Side-chain replacements in a minibinder against a Chloroflexota exonuclease

The target is an exonuclease from Chloroflexota, possibly one domain of the full protein.

Target sequence: MDFVAVDVETANADVGSVCAVGIAAVRAGRVEDVWERMLDPEAPVSPLNTEVHGMTASDLAGLPRLSEAWGDIEGRLANRIVVCHTMFDRMALTAAAERAGLRMFAARWLDSAGVARRTWPQFAGRGWGLASVAAYLGVVFEHHNAGEDARAAAEIVIRACVATGRSPGEWLAGSRSQGREPDLPASQKGALASYDGLLGDDKGVERRT

Starting minibinder: MEELLREIIKRVKDPRFRELAEELLEKSEKGIKISPREFMEFVRDMQYGAYSDNAIDLSKEEIQEFFKELMKLYREKNQ

Backbone model:
Amino acid sequence: MDFVAVDVETANADVGSVCAVGIAAVRAGRVEDVWERMLDPEAPVSPLNTEVHGMTASDLAGLPRLSEAWGDIEGRLANRIVVCHTMFDRMALTAAAERAGLRMFAARWLDSAGVARRTWPQFAGRGWGLASVAAYLGVVFEHHNAGEDARAAAEIVIRACVATGRSPGEWLAGSRSQGREPDLPASQKGALASYDGLLGDDKGVERRT
Amino acid sequence: MEELLREIIKRVKDPRFRELAEELLEKSEKGIKISPREFMEFVRDMQYGAYSDNAIDLSKEEIQEFFKELMKLYREKNQ
């Protein structure tokens, strides 16, 4: 059971205002590494976002920008099964990459919220947020940290795989209709419509937002 | 904030996302405290619904303005 999980934090209501990335690497059914970076979002930091993740504009000013960290992010996520809790994190990274003129990498995306909803009946309709599912499973983590949130999403999938006997790849095959690719709004919507084909056709814009 | 939640509930096409908004509205109306973490999980879930499935009957600009205003009102009410 090998995969990676990603979580992002955002600076404000703009989906692409990524200011932290956390990545948990799972090997042989265990989280073996957690990588995290804070980033200068080159955008205002909302006080509410600060209350959630603790990062202020002064904390983030002068840190590496997304473009400067992209090699490390891509190197950890590309061509792997990438777990995130809802497809928000995929949307956020895609929007942030486009704003930075970066090309989005290929990966096989698995929604841990969707996995949880299909594994534990109490989450089928409600309560499938990261914190609620992690609490049910007894997964303890620091909730204001992208690395810790990524680790929690990884633990959800590990436990769902153990409980059901399904591999992450089998979840991807079985959950395609429930883990549908997000469409970005009208500035451009088509950039994510075909994950495998669209990134290869990008001419100066990795995707349409 | 409650008025803005009522507006979004009218525009949500997918019942699962409508139920999320209704739950948050109910807590707000009853004076039950909504933690910043719980609120931001709601925002992220609704953004996913808004952008992934066109589950909310609003333009991109209206969706962006909706979340910006919702976050502002949450802070004013619950802090």
């Amino acid at each position: 059971m090998d995969f990676v999980a990603v979580d992002v934090e955002t600076a404000n209501a703009d989906v692409g205002s990524v200011c932290a990335v956390g990545i948990a690497a799972v090997r042989a059914g265990r989280v073996e590494d957690v990588w995290e970076r804070m980033l200068d979002p080159e955008a205002p930091v909302s006080p509410l976002n600060t209350e959630v993740h603790g990062m202020t504009a002064s904390d983030l000013a002068g840190l590496p920008r997304l473009s400067e960290a992209w090699g490390d992010i891509e190197g950890r996520l590309a061509n792997r099964i990438v777990v995130c809790h809802t497809m928000f994190d995929r949307m956020a990274l895609t929007a942030a990459a486009e704003r930075a003129g970066l090309r989005m990498f290929a990966a096989r995306w698995l929604d841990s919220a969707g996995v949880a909803r299909r594994t534990w009946p109490q989450f089928a309709g409600r309560g499938w947020g990261l914190a609620s599912v992690a609490a049910y499973l007894g997964v303890v983590f620091e909730h204001h940290n992208a690395g810790e949130d990524a680790r929690a999403a990884a633990e959800i999938v590990i436990r769902a795989c153990v409980a059901t006997g399904r591999s992450p790849g089998e979840w991807l095959a079985g959950s395609r209709s429930q883990g549908r690719e997000p469409d970005l709004p009208a500035s451009q919507k088509g950039a994510l419509a075909s994950y495998d084909g669209l990134l290869g056709d990008d001419k100066g814009v990795e995707r349409r937002t | 904030m409650e008025e803005l939640l009522r507006e979004i509930i009218k525009r949500v096409k997918d019942p699962r996302f409508r139920e999320l908004a209704e739950e948050l509205l109910e807590k707000s109306e009853k004076g039950i405290k909504i933690s910043p973490r719980e609120f931001m999980e709601f925002v992220r879930d609704m953004q996913y619904g808004a952008y992934s499935d066109n589950a909310i009957d609003l333009s991109k600009e209206e969706i962006q303005e909706f979340f910006k205003e919702l976050m502002k009102l949450y802070r004013e009410k619950n802090q």

All structures and changes in binding described here are computed predictions, with no measurement to confirm them.

The first mutant carries R75K, with the starting design as the reference. R75, in the binder's fourth helix, rests on target P47 and forms a salt bridge with target E51. Predicted binding is essentially unchanged. Lysine loses the bridge and only grazes P47, which suggests that this charge pair contributes little.

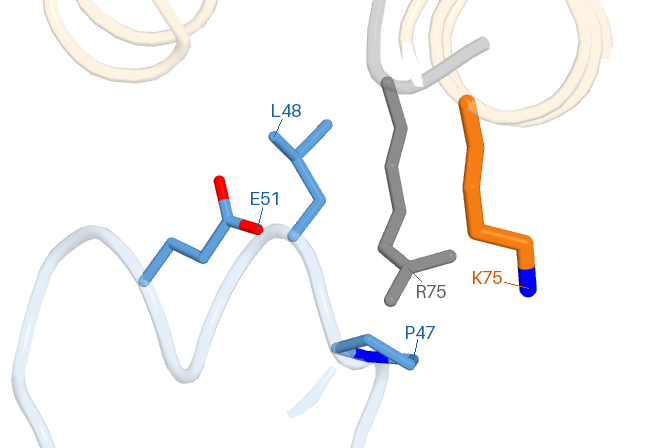
R75K near target P47, L48 and E51, with the old side chain gray, the new one orange and target residues blue. Each close-up shows one of several predicted models, with close polar atoms joined by dashes; a bond that most other predictions lack is treated as absent in the text.

Y51W changes a tyrosine in the binder's third helix that lies against target M91. The replacement leaves predicted binding about the same. Tryptophan keeps that contact, while binder Y48 leaves target T86. The larger ring seems to find nothing more to grip.

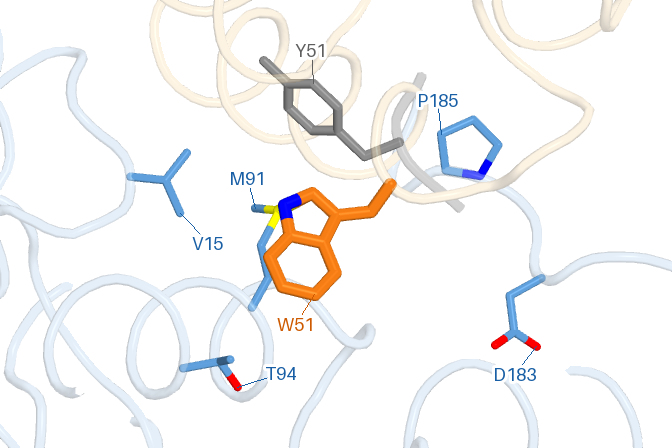
Y51W with target V15, M91 and T94.

In the binder's second helix, L20 touches target W128, and the next mutant is L20F. Again predicted binding is unchanged. Phenylalanine leans on target R126 instead. Binder R37 gains a hydrogen bond to target H143 and binder R44 loses its salt bridge to target D7, so gains and losses may cancel.

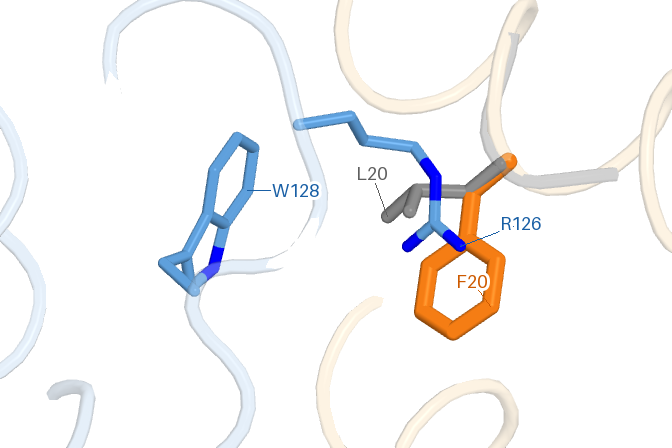
L20F beside target R126 and W128.

Y51M puts a flexible side chain in place of the ring touching target M91. Predicted binding holds steady. Methionine reaches both V15 and M91 on the target, suggesting that this spot accepts large hydrophobic side chains of different shapes.

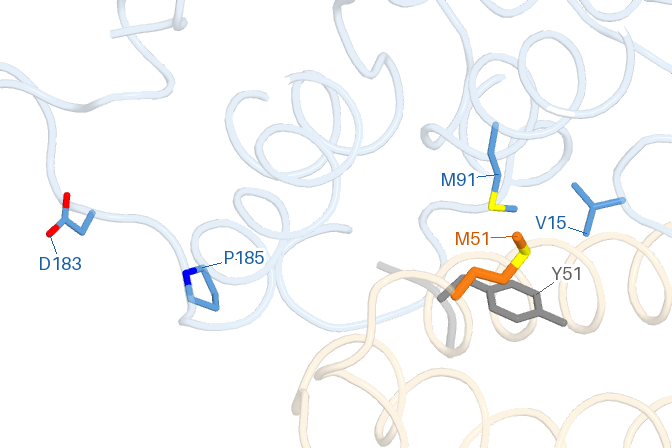
Y51M with target V15 and M91.

L20G and P36A come together. Binder L20 contacts target W128, while P36, in the third helix, brushes target E51 and V52. There is no appreciable change in predicted binding. Glycine makes no lasting contact, and alanine settles against E51. Unless the effects offset each other, neither original side chain is essential.

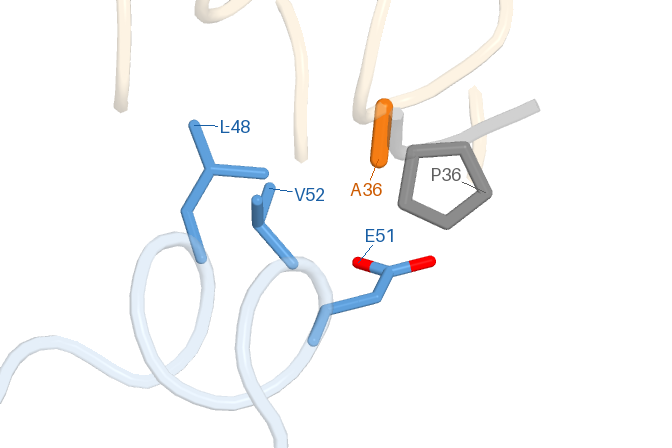
P36A near target L48, E51 and V52.

R75Y swaps the arginine touching target P47 and E51 for an aromatic residue. Predicted binding is greatly improved. Tyrosine gives up the salt bridge and lies on target P47 and L48, and the binder shifts so that its Q47 meets target V15. A flat ring probably covers the nonpolar proline and leucine better than a flexible, charged chain. This mutant becomes the reference.

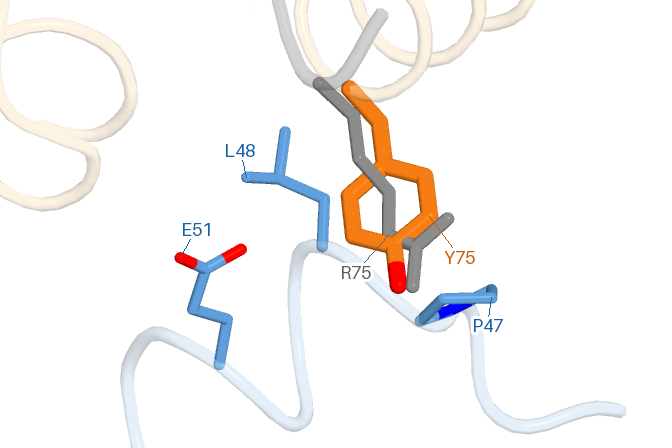
R75Y with target P47, L48 and E51.

N54E alters a binder loop residue with no stable target contact. Predicted binding stays where it was. Glutamate sits near the like-charged target D183, and binder K60 leaves target P185, apparently at little cost. N54 is kept.

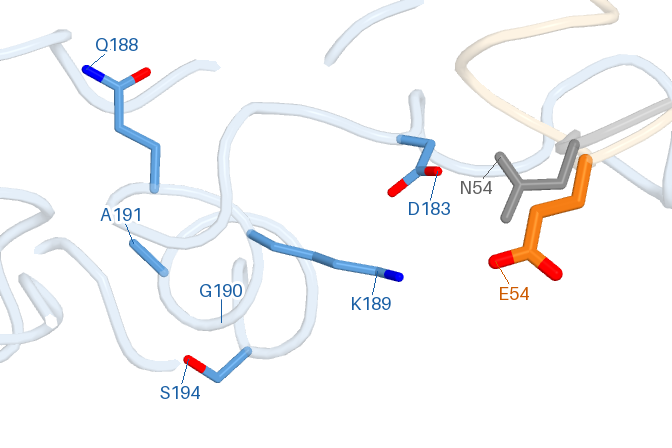
N54E near target D183, Q188 and K189.

The next mutant combines F39E and Y75F. F39, in the binder's third helix, touches target L48, and Y75 covers target P47 and L48. Predicted binding is severely reduced. No reliable binding arrangement emerges, so new contacts cannot be read. Placing a charge against leucine is a plausible cause, but this mutant alone cannot separate the replacements.

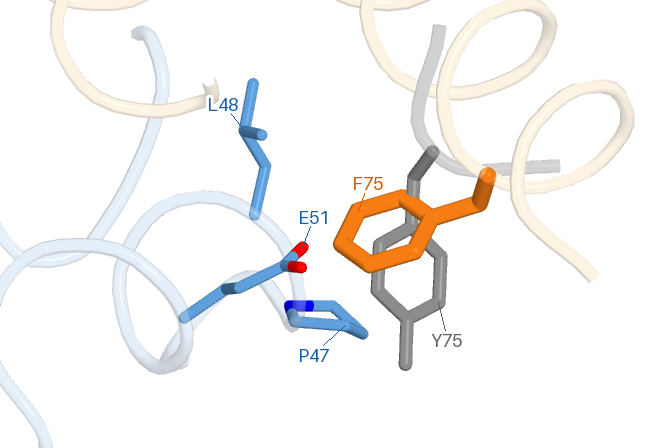
Y75F with target P47, L48 and E51.

A55M enlarges a binder loop residue that has no consistent contact with the target. Here predicted binding is reduced. Methionine finds no steady partner either, and binder K60 loses target P185. N54E lost that contact without penalty, so the contacts do not explain the decline.

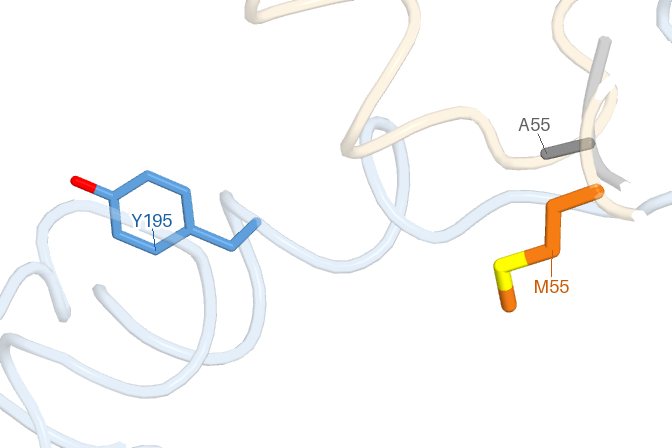
A55M near target Y195.

M40, in the binder's third helix, spans target L48 and V52. With M40T, predicted binding is sharply reduced. Threonine keeps V52 but loses L48, and binder Q47 slips off target V15. A short, partly polar side chain probably cannot fill the space between these hydrophobic residues.

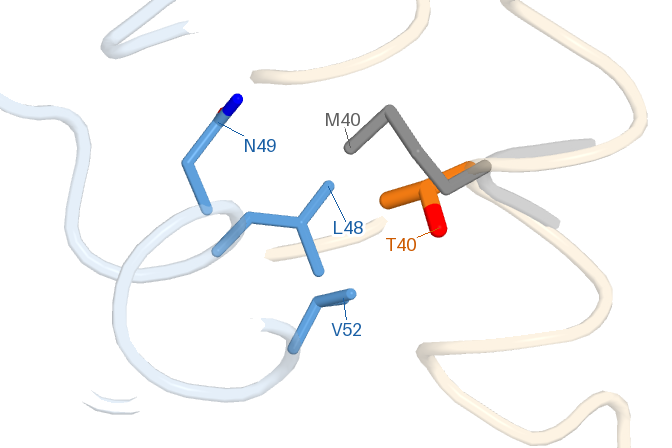
M40T with target L48, N49 and V52.

M71H replaces the fourth-helix methionine that contacts target A13 and L48. The result is a large reduction in predicted binding. Histidine retains only A13, while binder Q47 and Y51 leave target V15 and binder R37 leaves target H143. A rigid, polar ring seems a poor substitute for methionine against L48.

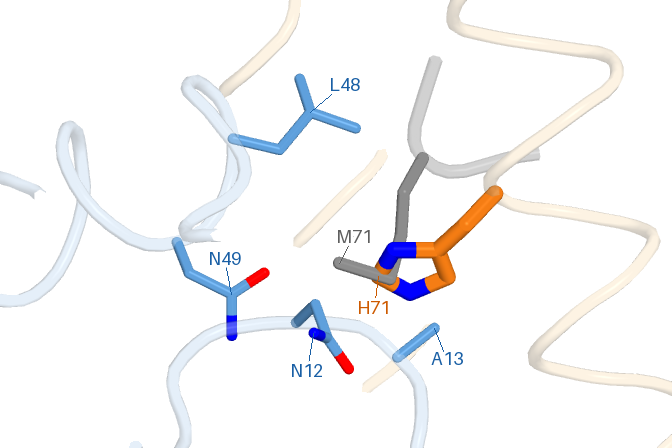
M71H among target N12, A13, L48 and N49.

F42K and R44K both fall in the binder's third helix. F42 has no steady target contact, whereas R44 in the current reference hydrogen-bonds to the backbone of target V8 and rests on target F88. Predicted binding is improved. K44 keeps F88 and forms a salt bridge with target E9, K42 stays out of contact, and binder R16 gains target W128. The new bridge is an attractive explanation, although neither replacement is tested alone. Both join Y75 in the new reference.

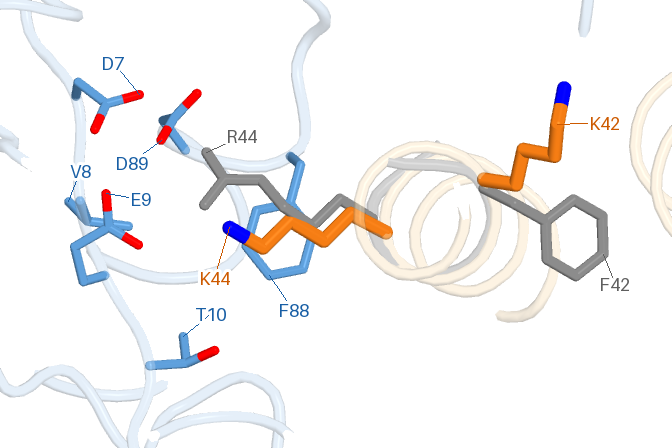
R44K and F42K, with target D7, V8, E9, F88 and D89.

D45P changes a third-helix aspartate that just reaches target W128. This mutant has reduced predicted binding. Proline touches target T86 and several contacts rearrange, including the loss of binder Q47 from target F88. Lacking a backbone amide hydrogen, proline may distort this heavily used helix.

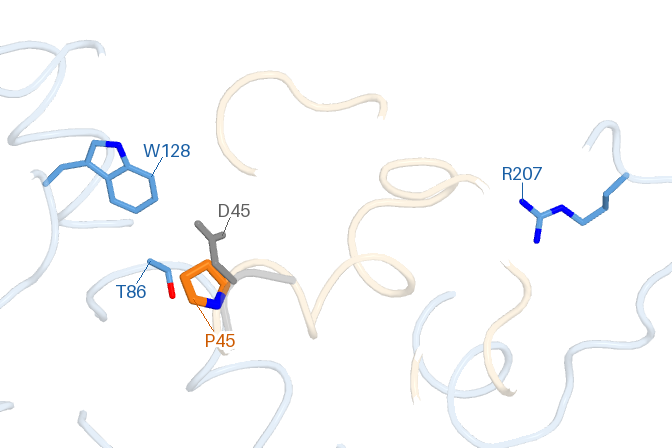
D45P near target T86 and W128.

M40A is paired with D53E. Binder M40 contacts target L48 and V52, while loop residue D53 has no regular partner. Predicted binding is reduced. The binder adopts a different pose, with A40 touching only L48 and E53 forming a salt bridge with target R117. Lost hydrophobic bulk would agree with M40T, but the loop replacement may also contribute.

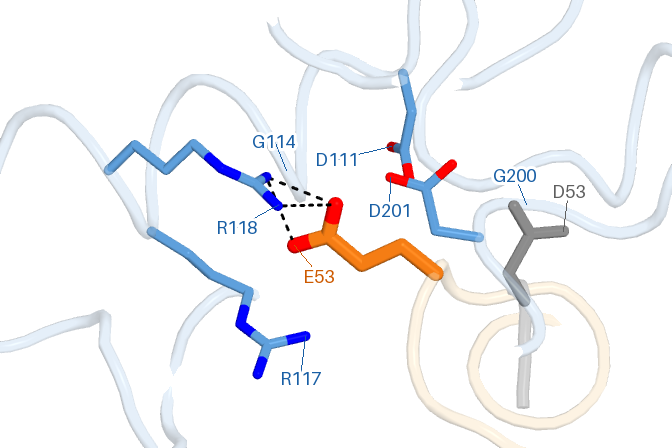
D53E near target R117 and R118, with the old binder laid onto the new pose.

Y75F now appears alone, removing the hydroxyl from the ring on target P47 and L48. Predicted binding is effectively unchanged, and the reference keeps tyrosine. Phenylalanine makes the same contacts, so the ring appears to be what matters. This also points to F39E as the likely problem in the earlier pair, although that reference lacked K42 and K44.

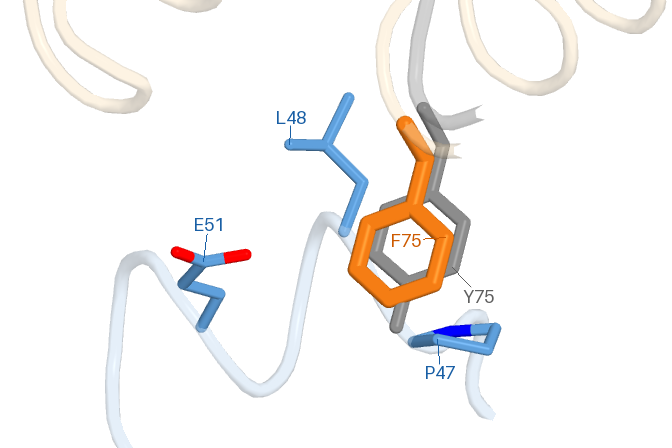
Y75F against target P47, L48 and E51.

P15F and Y75W are made together. P15, in the binder's second helix, has no stable target contact, while Y75 sits on target P47 and L48. A steep reduction in predicted binding follows. Tryptophan keeps both partners and adds target E51, F15 remains out of contact, and binder Q47 loses target V15. The bulkier ring may displace the binder, or losing proline may disturb its fold.

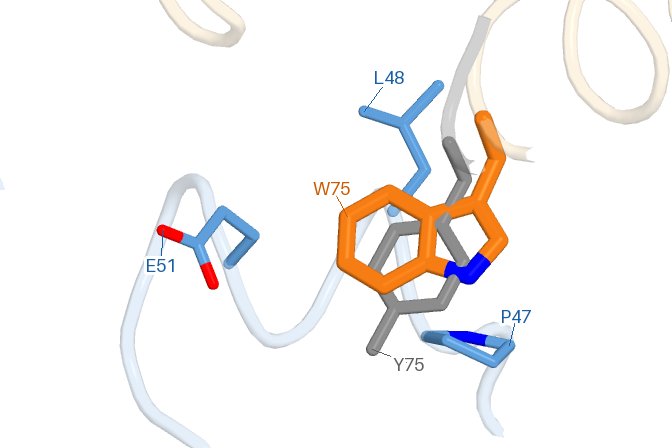
Y75W with target P47, L48 and E51.

Q47V replaces a third-helix glutamine that hydrogen-bonds to the backbone of target A13 and touches target V15 and F88. Predicted binding is reduced. The binder takes a different pose, in which valine has no steady contact. Valine probably lacks both the reach and the polar tip this site uses.

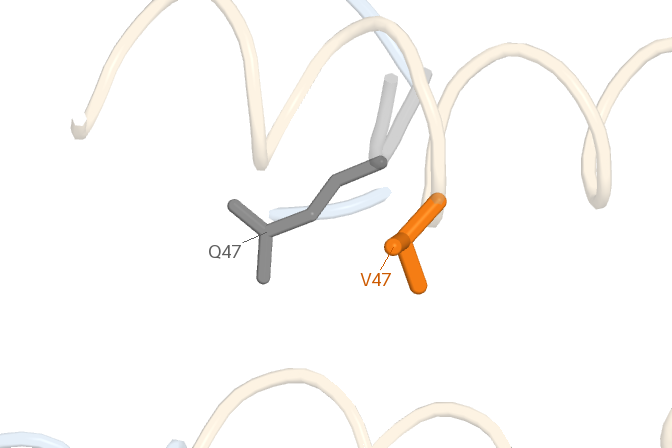
Q47V, with the old binder laid onto the new pose and no target residue close enough to draw.

The best design overall carries F42K, R44K and R75Y. Its predicted binding is greatly improved over the start, and its interface is modelled with confidence.

Final minibinder: MEELLREIIKRVKDPRFRELAEELLEKSEKGIKISPREFMEKVKDMQYGAYSDNAIDLSKEEIQEFFKELMKLYYEKNQ

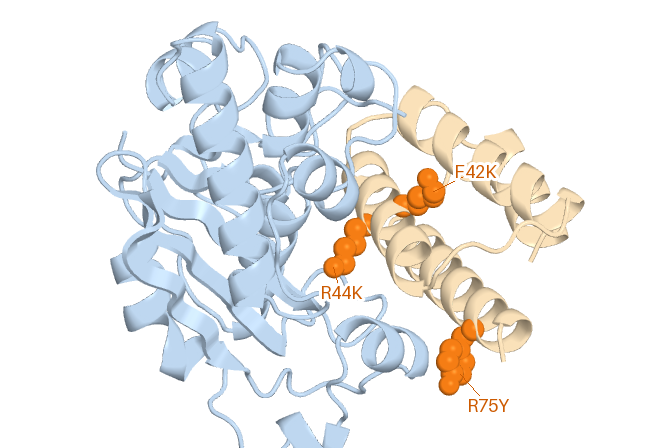
The final complex, with the target pale blue, the binder pale orange and side chains that differ from the start as orange spheres.

The predictions favor, above all, hydrophobic cover for target L48 and its neighbors P47 and V52. Binder F39, M40, M71, Y74 and Y75 supply it, although Y74 was never varied. Methionine suits positions 40 and 71, and position 75 favors tyrosine or phenylalanine over a positive charge.

Along the binder's third helix, the predictions favor glutamine at 47 to reach the backbone of target A13, and lysine at 44 beside target E9 and F88, though that lysine was only tried together with K42. Position 51 accepts tyrosine, tryptophan or methionine against target M91, and positions 20 and 54 appear tolerant.

The predictions argue against short, polar or charged replacements around target L48, proline at binder position 45, valine at 47 and methionine at 55. Tryptophan at 75 remains suspect because it fared poorly alongside P15F.